# Fitting a helical minibinder to a phage connector protein

A lone methionine stood out among the lysines, leucines and aromatic rings of a mostly helical site on the target, a putative head-tail connector protein from an unclassified Caudoviricetes phage. The sequence used may represent just one domain.

Target sequence: MADNDAFYTLEQLKKQCRVDWSDDDEMIQLYGDTAFEAVSTYLDRKIIPESQTPVDFTEVAYNKKIKMAIFLITDDLYNNRGSQNDYQIYENAALKLLLDPMKRLYIGISA

Starting binder, 64 residues long: SESEEEDELLLQEIKANLRELRAQGGPGLAEIIEANAERGVEILREEEEEEEEERRRKEEEARQ

Folding the sequences together gives this model.
Amino acid sequence: MADNDAFYTLEQLKKQCRVDWSDDDEMIQLYGDTAFEAVSTYLDRKIIPESQTPVDFTEVAYNKKIKMAIFLITDDLYNNRGSQNDYQIYENAALKLLLDPMKRLYIGISA
Amino acid sequence: SESEEEDELLLQEIKANLRELRAQGGPGLAEIIEANAERGVEILREEEEEEEEERRRKEEEARQ
Repeated sequence: MADNDAFYTLEQLKKQCRVDWSDDDEMIQLYGDTAFEAVSTYLDRKIIPESQTPVDFTEVAYNKKIKMAIFLITDDLYNNRGSQNDYQIYENAALKLLLDPMKRLYIGISA
Repeated sequence: SESEEEDELLLQEIKANLRELRAQGGPGLAEIIEANAERGVEILREEEEEEEEERRRKEEEARQ
């Protein structure tokens, strides 16, 4: 399990969700970690700390666009609890357009 | 500063994507997403300001 403290803090997630109480801390942390995994899955790349250099196309360095995506997904999960569907970035055009330039490219696709 | 310009450009990119969605008959939630993005950019700005302040403090200490 990845340690996500290098990417965001619970305090940042709570500010994004407009929460200043502690009753929902565990749930908000879960939504943030869920958002992290959703972005990583969408990109089909492992997100590594900003200070590190990707080994190859299977990795992407953390950046502001990824952080914004995590914030927006966390906010949506927290404030729209009770949604019937798992969160899908493909259904949010703003997130899709933000993230698409960073998606993993597959070598030899036309061959 | 350059960081502030980068954050504003990121916010404008998100807003442009949302306006395109609305023009194509996109969902009514676009306004909520826009407001959430504004809050998210503010958090980024706060983080950048704290990092700049820490850098200036370390530079001042190094001169002594």

All the structures and binding effects described here came from computer prediction, and none from an experiment. Each mutant was made from the running best and compared with it, and every mutation was in the binder.

## Side chains along the binder's two helices

The starting design, which the model could not place on the target with confidence, was the initial running best. The first mutant combined R39Q, V41Y and L44M on helix 2, for a predicted loss. It removed a positive charge and changed two hydrophobic side chains, but neither design had a dependable pose to explain the result.

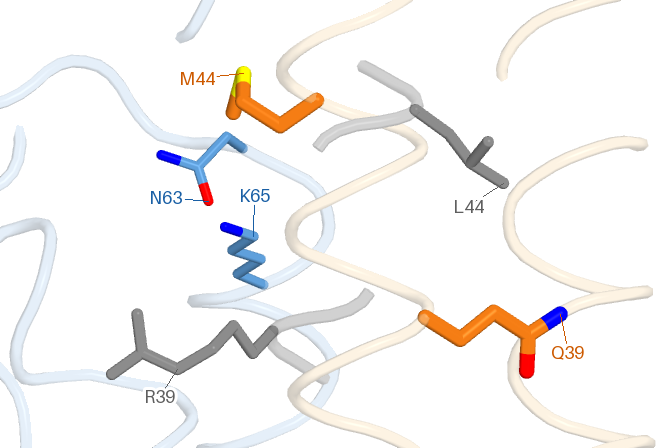
L44M and R39Q near target N63 and K65, with the old binder overlaid on the new pose; in the close-ups, old side chains are gray, new ones orange and target residues blue. Throughout, dashed lines are the polar contacts of just the one model drawn; a bond that most other predictions lack is treated as absent in the text.

E6G, on helix 1, also brought a predicted loss. Glycine tends to loosen a helix, although with the placement still uncertain that was only a possible cause.

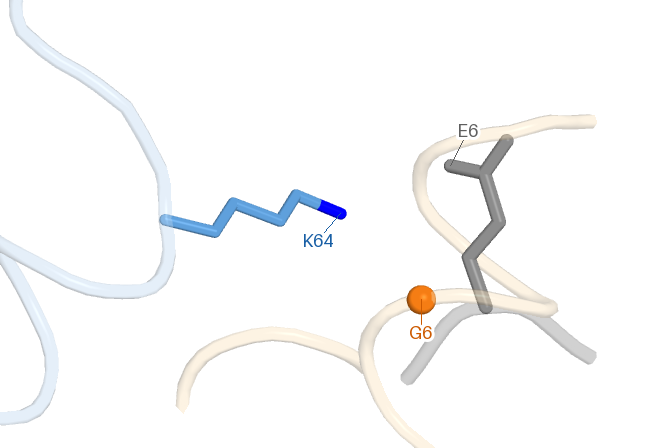
E6G beside target K64.

Combining L10D, L18F and G40T gave a predicted loss. The mutant traded one leucine for an acid and another for a ring, and put a branched side chain where there had been none. No reliable contacts emerged to separate their effects.

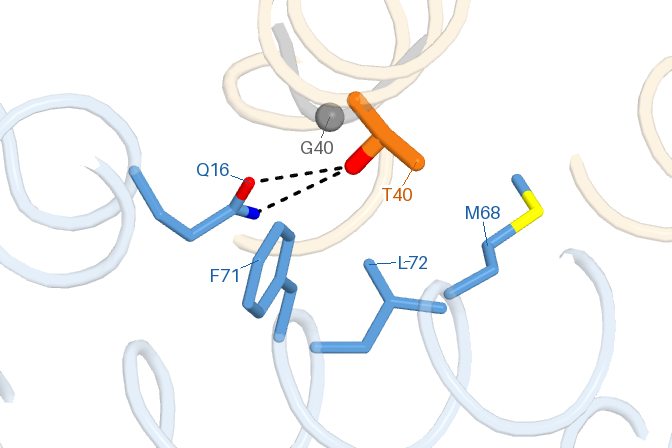
G40T with target Q16, M68, F71 and L72.

With E6W, the result was a predicted loss. Neither the smallest residue nor the largest had improved on glutamate here, and neither had settled the binder's position.

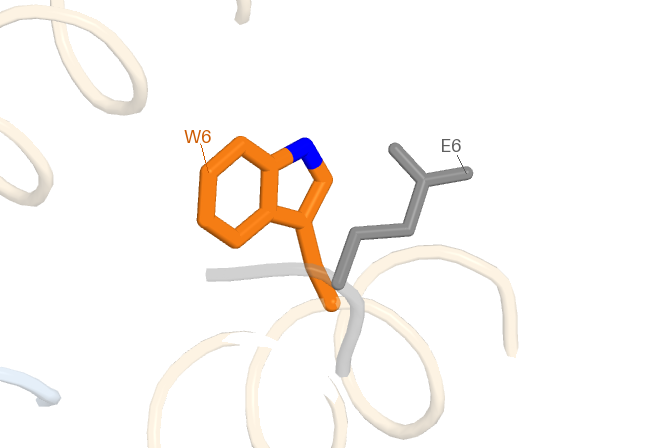
E6W, with the old binder overlaid on the new pose and no target residue near enough to draw.

The charge reversal E48K, on helix 2, produced a predicted loss. An added positive charge might suit a lysine-rich site poorly, but the pose was too doubtful to show any particular repulsion.

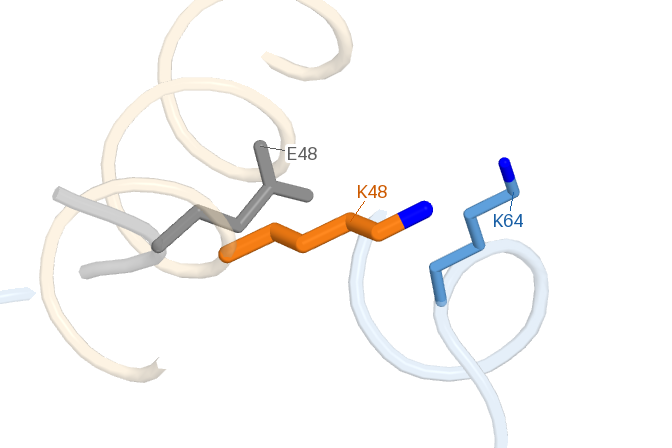
E48K beside target K64.

Pairing R39D with V41F led to a predicted loss. Like the first mutant, it gave up the arginine and put an aromatic ring at position 41, and its docking remained unresolved.

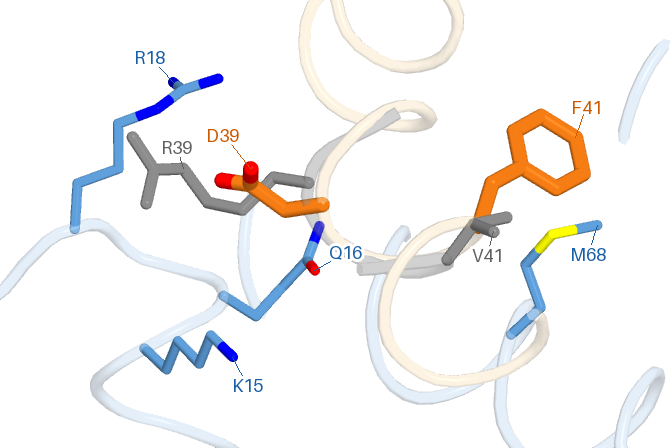
R39D and V41F with target K15, Q16, R18 and M68.

V41I and L44Y together came out as a predicted loss. One added a single carbon and the other a bulky, partly polar ring. Without trustworthy contacts, the cost could not be assigned to either.

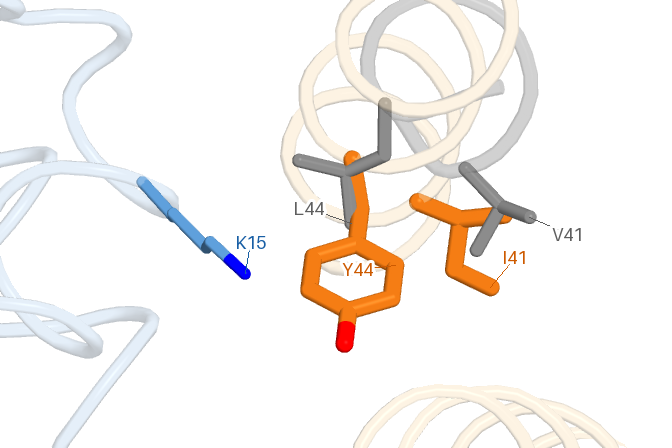
L44Y and V41I near target K15, with the old binder overlaid on the new pose.

A predicted loss followed N36H, R39E and I43H as well. These changed the charge and polarity of two successive turns of helix 2, again without yielding a credible interface.

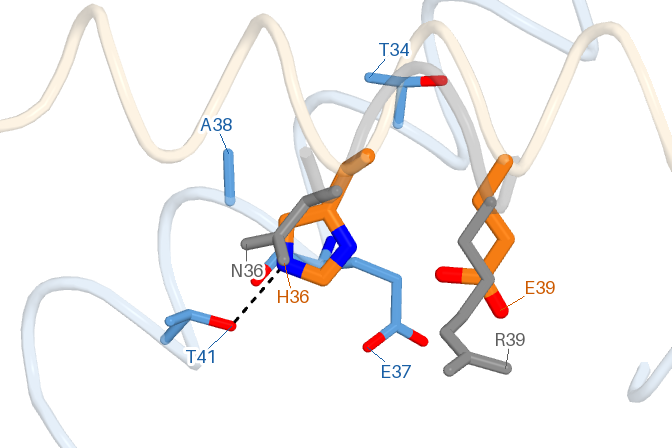
N36H and R39E near target T34, E37, A38 and T41, with the old binder overlaid on the new pose.

On helix 1, S3G with N17K registered a predicted loss. The placement stayed ambiguous and offered no explanation, and the starting design remained the running best.

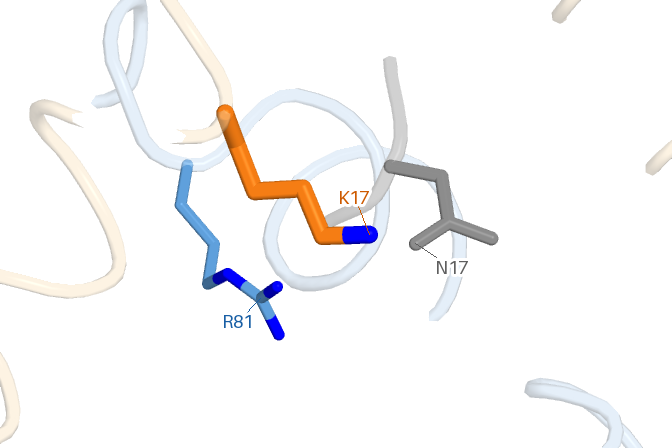
N17K near target R81, with the old binder overlaid on the new pose.

## The surface from target M68 to Y90

V41I with E51N gave a predicted gain, and both were carried forward. The binder now had a defined pose, in which its I41 rested against the target's methionine, M68, while its N51 made no lasting contact. Isoleucine's extra carbon plausibly suited that flexible, nonpolar neighbor. However, V41I had not been enough alongside L44Y, and removing an acid at position 51 could have helped indirectly, so neither mutation earned sole credit.

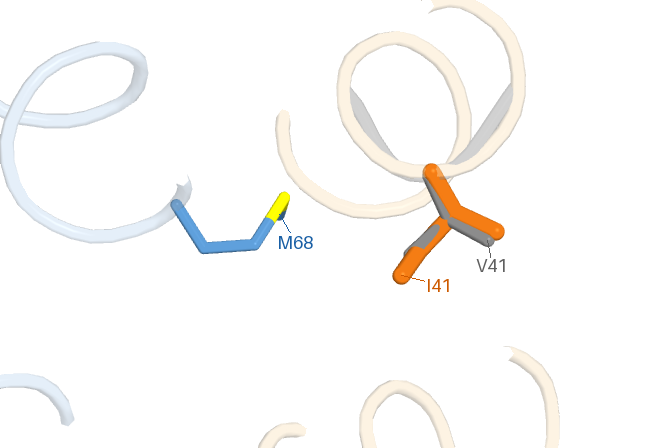
V41I beside target M68.

I33L, on helix 2, produced a large predicted gain and joined the running best. The isoleucine had only grazed target L72, whereas the leucine nestled against target Y87, Y90 and E91. Helix 1 engaged too: binder I14 reached target M68, and binder L18 both packed against target Y90 and hydrogen-bonded to it through the backbone. A hydrogen bond from binder N36 to target D75 disappeared.

Because the two side chains are isomers, this single mutation pointed to shape. Leucine branches one carbon farther from the backbone, which probably let it fit against the tyrosine rings, and it is also more comfortable in a helix.

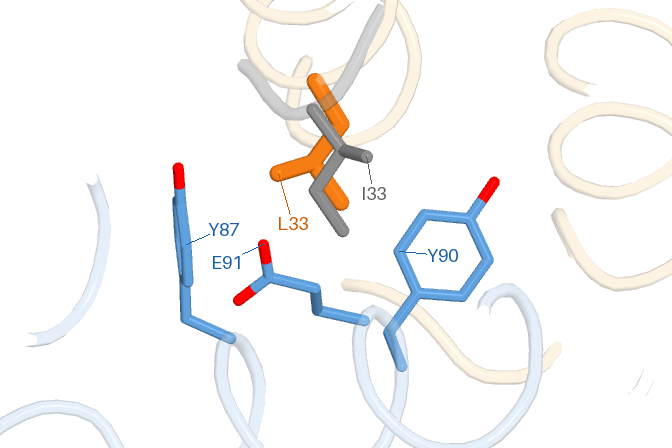
I33L with target Y87, Y90 and E91.

S3G, N17K and I32K together caused a large predicted loss. Binder position 3 still only brushed target K64. The new K17 kept the asparagine's contact with target L97 and added A93, while the new K32 exchanged a faint touch on target Y87 for a salt bridge to D76. Binder N36 also recovered its bond to target D75.

Meanwhile, binder L10 came away from target K64 and M68, and binder E13 lost its salt bridge to target K65. The added contacts apparently could not compensate for a loosened helix 1, though no single mutation could be blamed.

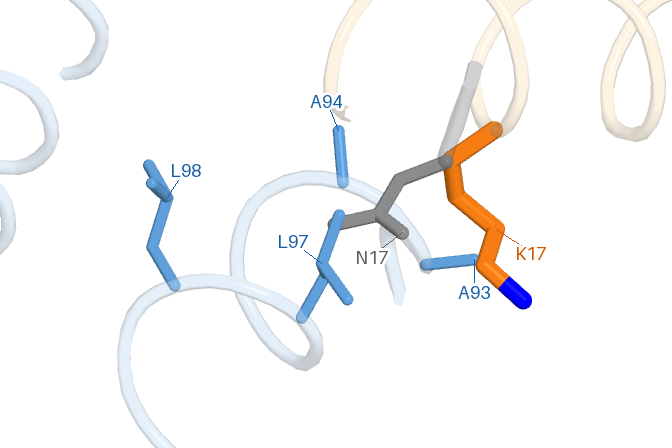
N17K with target A93, A94, L97 and L98.

D7T with the reversion L33I gave a predicted loss. At binder position 7, a salt bridge to target K64 became a hydrogen bond, and binder S3 gained hydrogen bonds to the same lysine. The restored isoleucine touched target A94 in place of Y87, Y90 and E91. Binder L18 let go of target Y90, and binder I14 of target L98. Given the earlier effect of I33L alone, the reversion was the likelier cause.

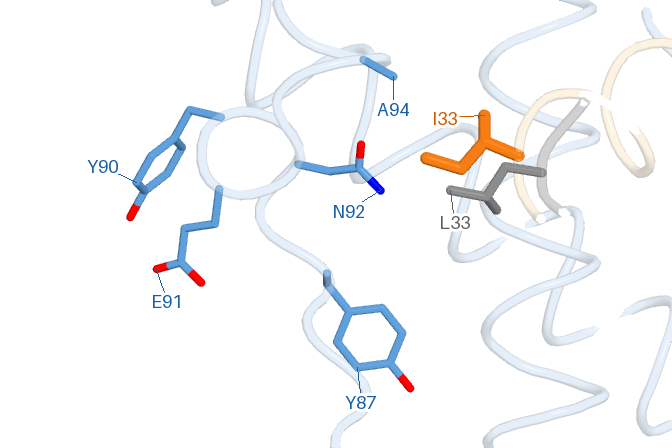
L33I with target Y87, Y90, E91 and A94.

The pair L21K and E46D resulted in a large predicted loss. Binder L21 had covered target Y90, A93, A94 and L97, and binder E46 had formed a salt bridge with target K15. The mutant could no longer be placed reliably. Putting a charge on that nonpolar patch was probably costly, but the shorter acid might also have struggled to reach its lysine.

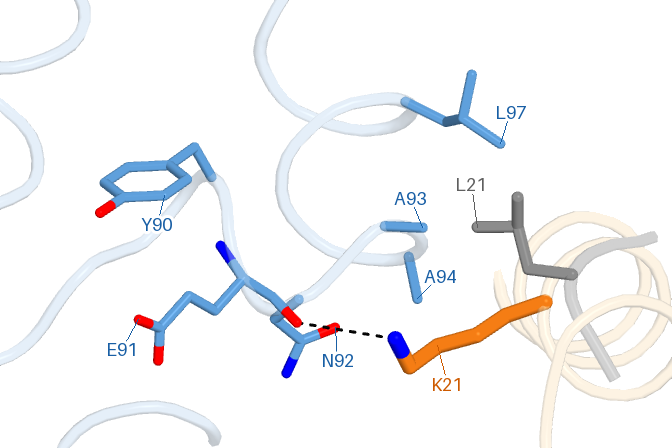
L21K with target Y90, A93, A94 and L97.

A large predicted loss also came from A30G, L33I and E47K, which left no dependable pose. Binder A30 and L33 had both leaned on target Y90, while binder E47 had hydrogen-bonded to target Q12 and paired with K67. The mutant removed a methyl group, reshaped the leucine and put a positive charge where an acid had faced a lysine. Any of these could have contributed.

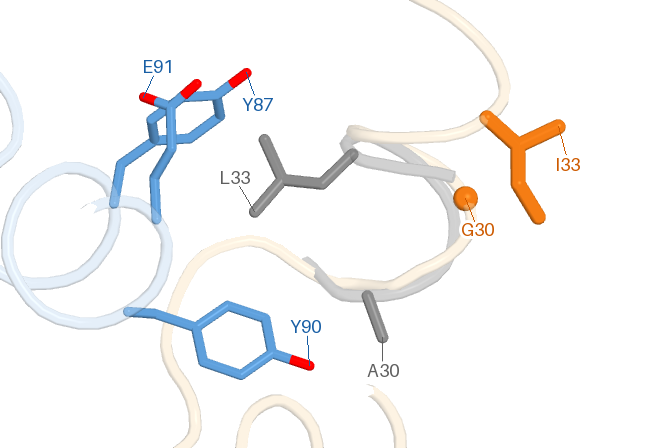
L33I and A30G near target Y87, Y90 and E91, with the mutant overlaid on the running best's pose.

## The target's lysines and the neighboring packing

S3G alone brought a large predicted loss. Serine and glycine each made only glancing contact with target K64, and the one contact lost was far away, between binder L21 and target L97. Glycine might have frayed the start of helix 1, but the contacts did not account for so large an effect.

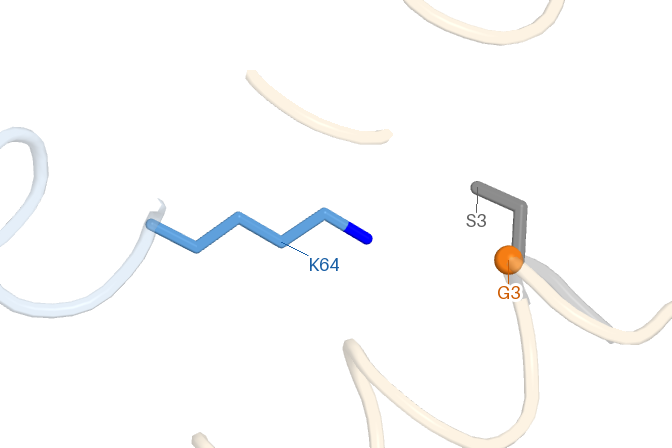
S3G beside target K64.

Combining S3G, D7T and E48D yielded a predicted gain, and all three were carried forward. Each of these positions met target K64. Binder G3 formed a backbone hydrogen bond where serine had hardly touched, T7 replaced the aspartate's salt bridge with a hydrogen bond, and D48 kept the salt bridge that glutamate had made. Binder E6 switched from pairing with that lysine to packing against it.

Farther off, binder L29 gained contact with target D86 and binder L33 with target L72, while binder I14 left target L98 and binder L18 loosened from target A94. A lysine's amino group can serve several oxygen partners, and the shorter side chains may have let these gather more neatly. S3G had hurt alone, so any benefit from it seemed to depend on its companions. Neither T7 nor D48 was tested by itself.

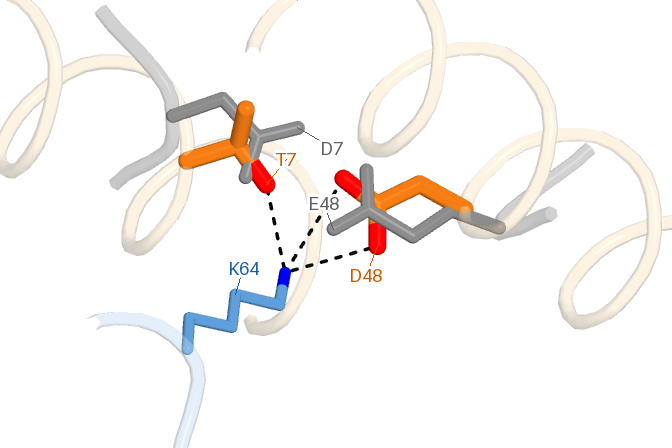
D7T and E48D around target K64.

For E46Q, E47A and D48E, the outcome was a large predicted loss. The three binder acids had paired with target K15, K67 and K64, respectively, and E47 had also bonded to target Q12. The mutant had no well-defined pose. Since glutamate at position 48 had supported a salt bridge before, neutralizing the other two acids was the more plausible explanation.

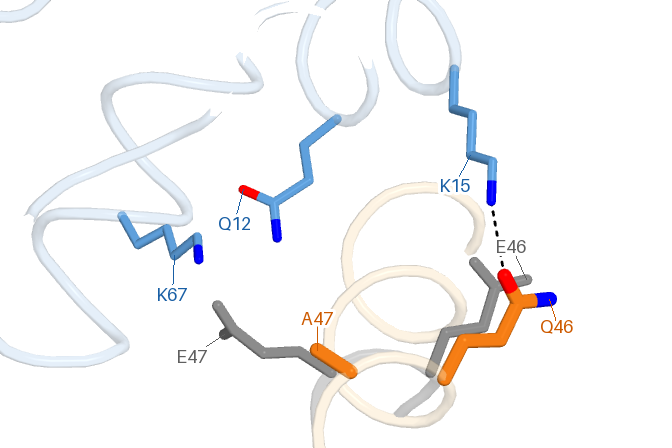
E47A and E46Q with target Q12, K15 and K67.

L18M, L33F and I43F together gave a large predicted loss. Binder M18 packed on target A94, which the leucine had only skimmed. Binder F33 kept target L72 but traded Y87, Y90 and E91 for A94 and L95, and binder F43 kept target K15 and Q16 but lost Q12 and F71.

The backbone hydrogen bonds from binder N36 and G40 to target Q16 vanished, and binder I41 replaced I14 against target M68. The rigid rings may have been too bulky to let helix 2 lie close, although their effects were not separated from that of L18M.

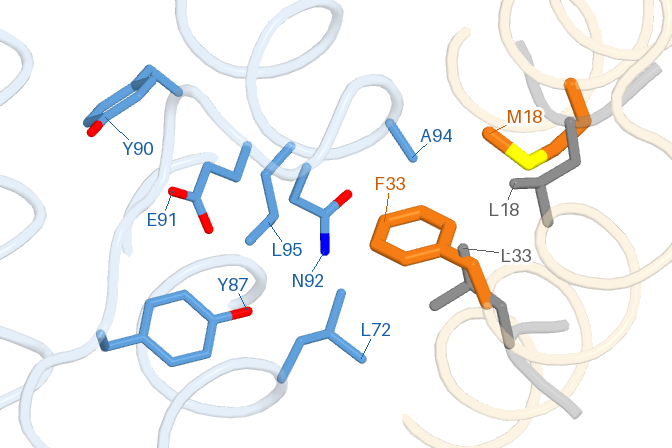
L33F and L18M with target L72, Y87, Y90, E91, A94 and L95.

## The interface as a whole

The best design overall carried S3G, D7T, I33L, V41I, E48D and E51N. It showed a large predicted gain over the start, with a confidently modelled interface.

Final binder: SEGEEETELLLQEIKANLRELRAQGGPGLAEILEANAERGIEILREEDEENEEERRRKEEEARQ

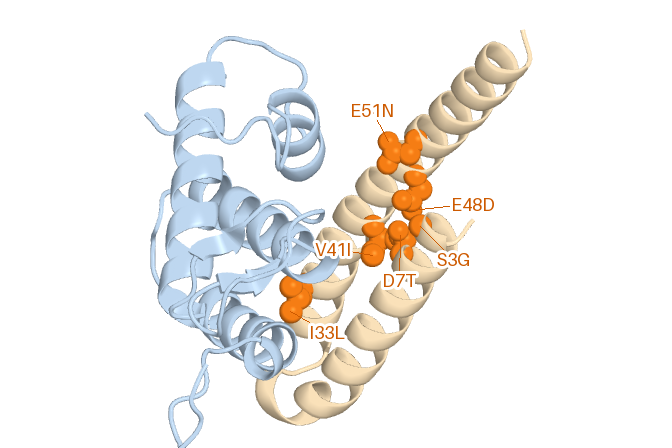
The final complex, with the target in pale blue, the binder in pale orange and the side chains that differ from the start as orange spheres.

The predictions favored aliphatic side chains on the target's nonpolar surfaces. The clearest preference was for leucine at binder position 33, against target L72, Y87, Y90 and E91. Binder L21, L29, A30 and I32 completed the packing around the tyrosines. Binder L10, I14 and L44 covered target M68, a contact that I41 no longer made in the final design, and binder I43 reached target F71.

Around this packing, the models favored oxygen partners for the target's lysines: binder E46 for K15, E47 for K67, E13 for K65, and D48, T7 and the G3 backbone for K64. Binder N36 and G40 held target Q16 through their backbones, and binder R39 paired with target D75 despite lying near the like charge of target R18. Many of these residues were changed only in groups or never, so their individual importance remained uncertain.

The predictions argued against isoleucine at binder position 33 and against S3G on its own. More tentatively, they disfavored phenylalanine at 33 or 43, lysine on the nonpolar patch under 21, and removal of the negative charges at 46 and 47.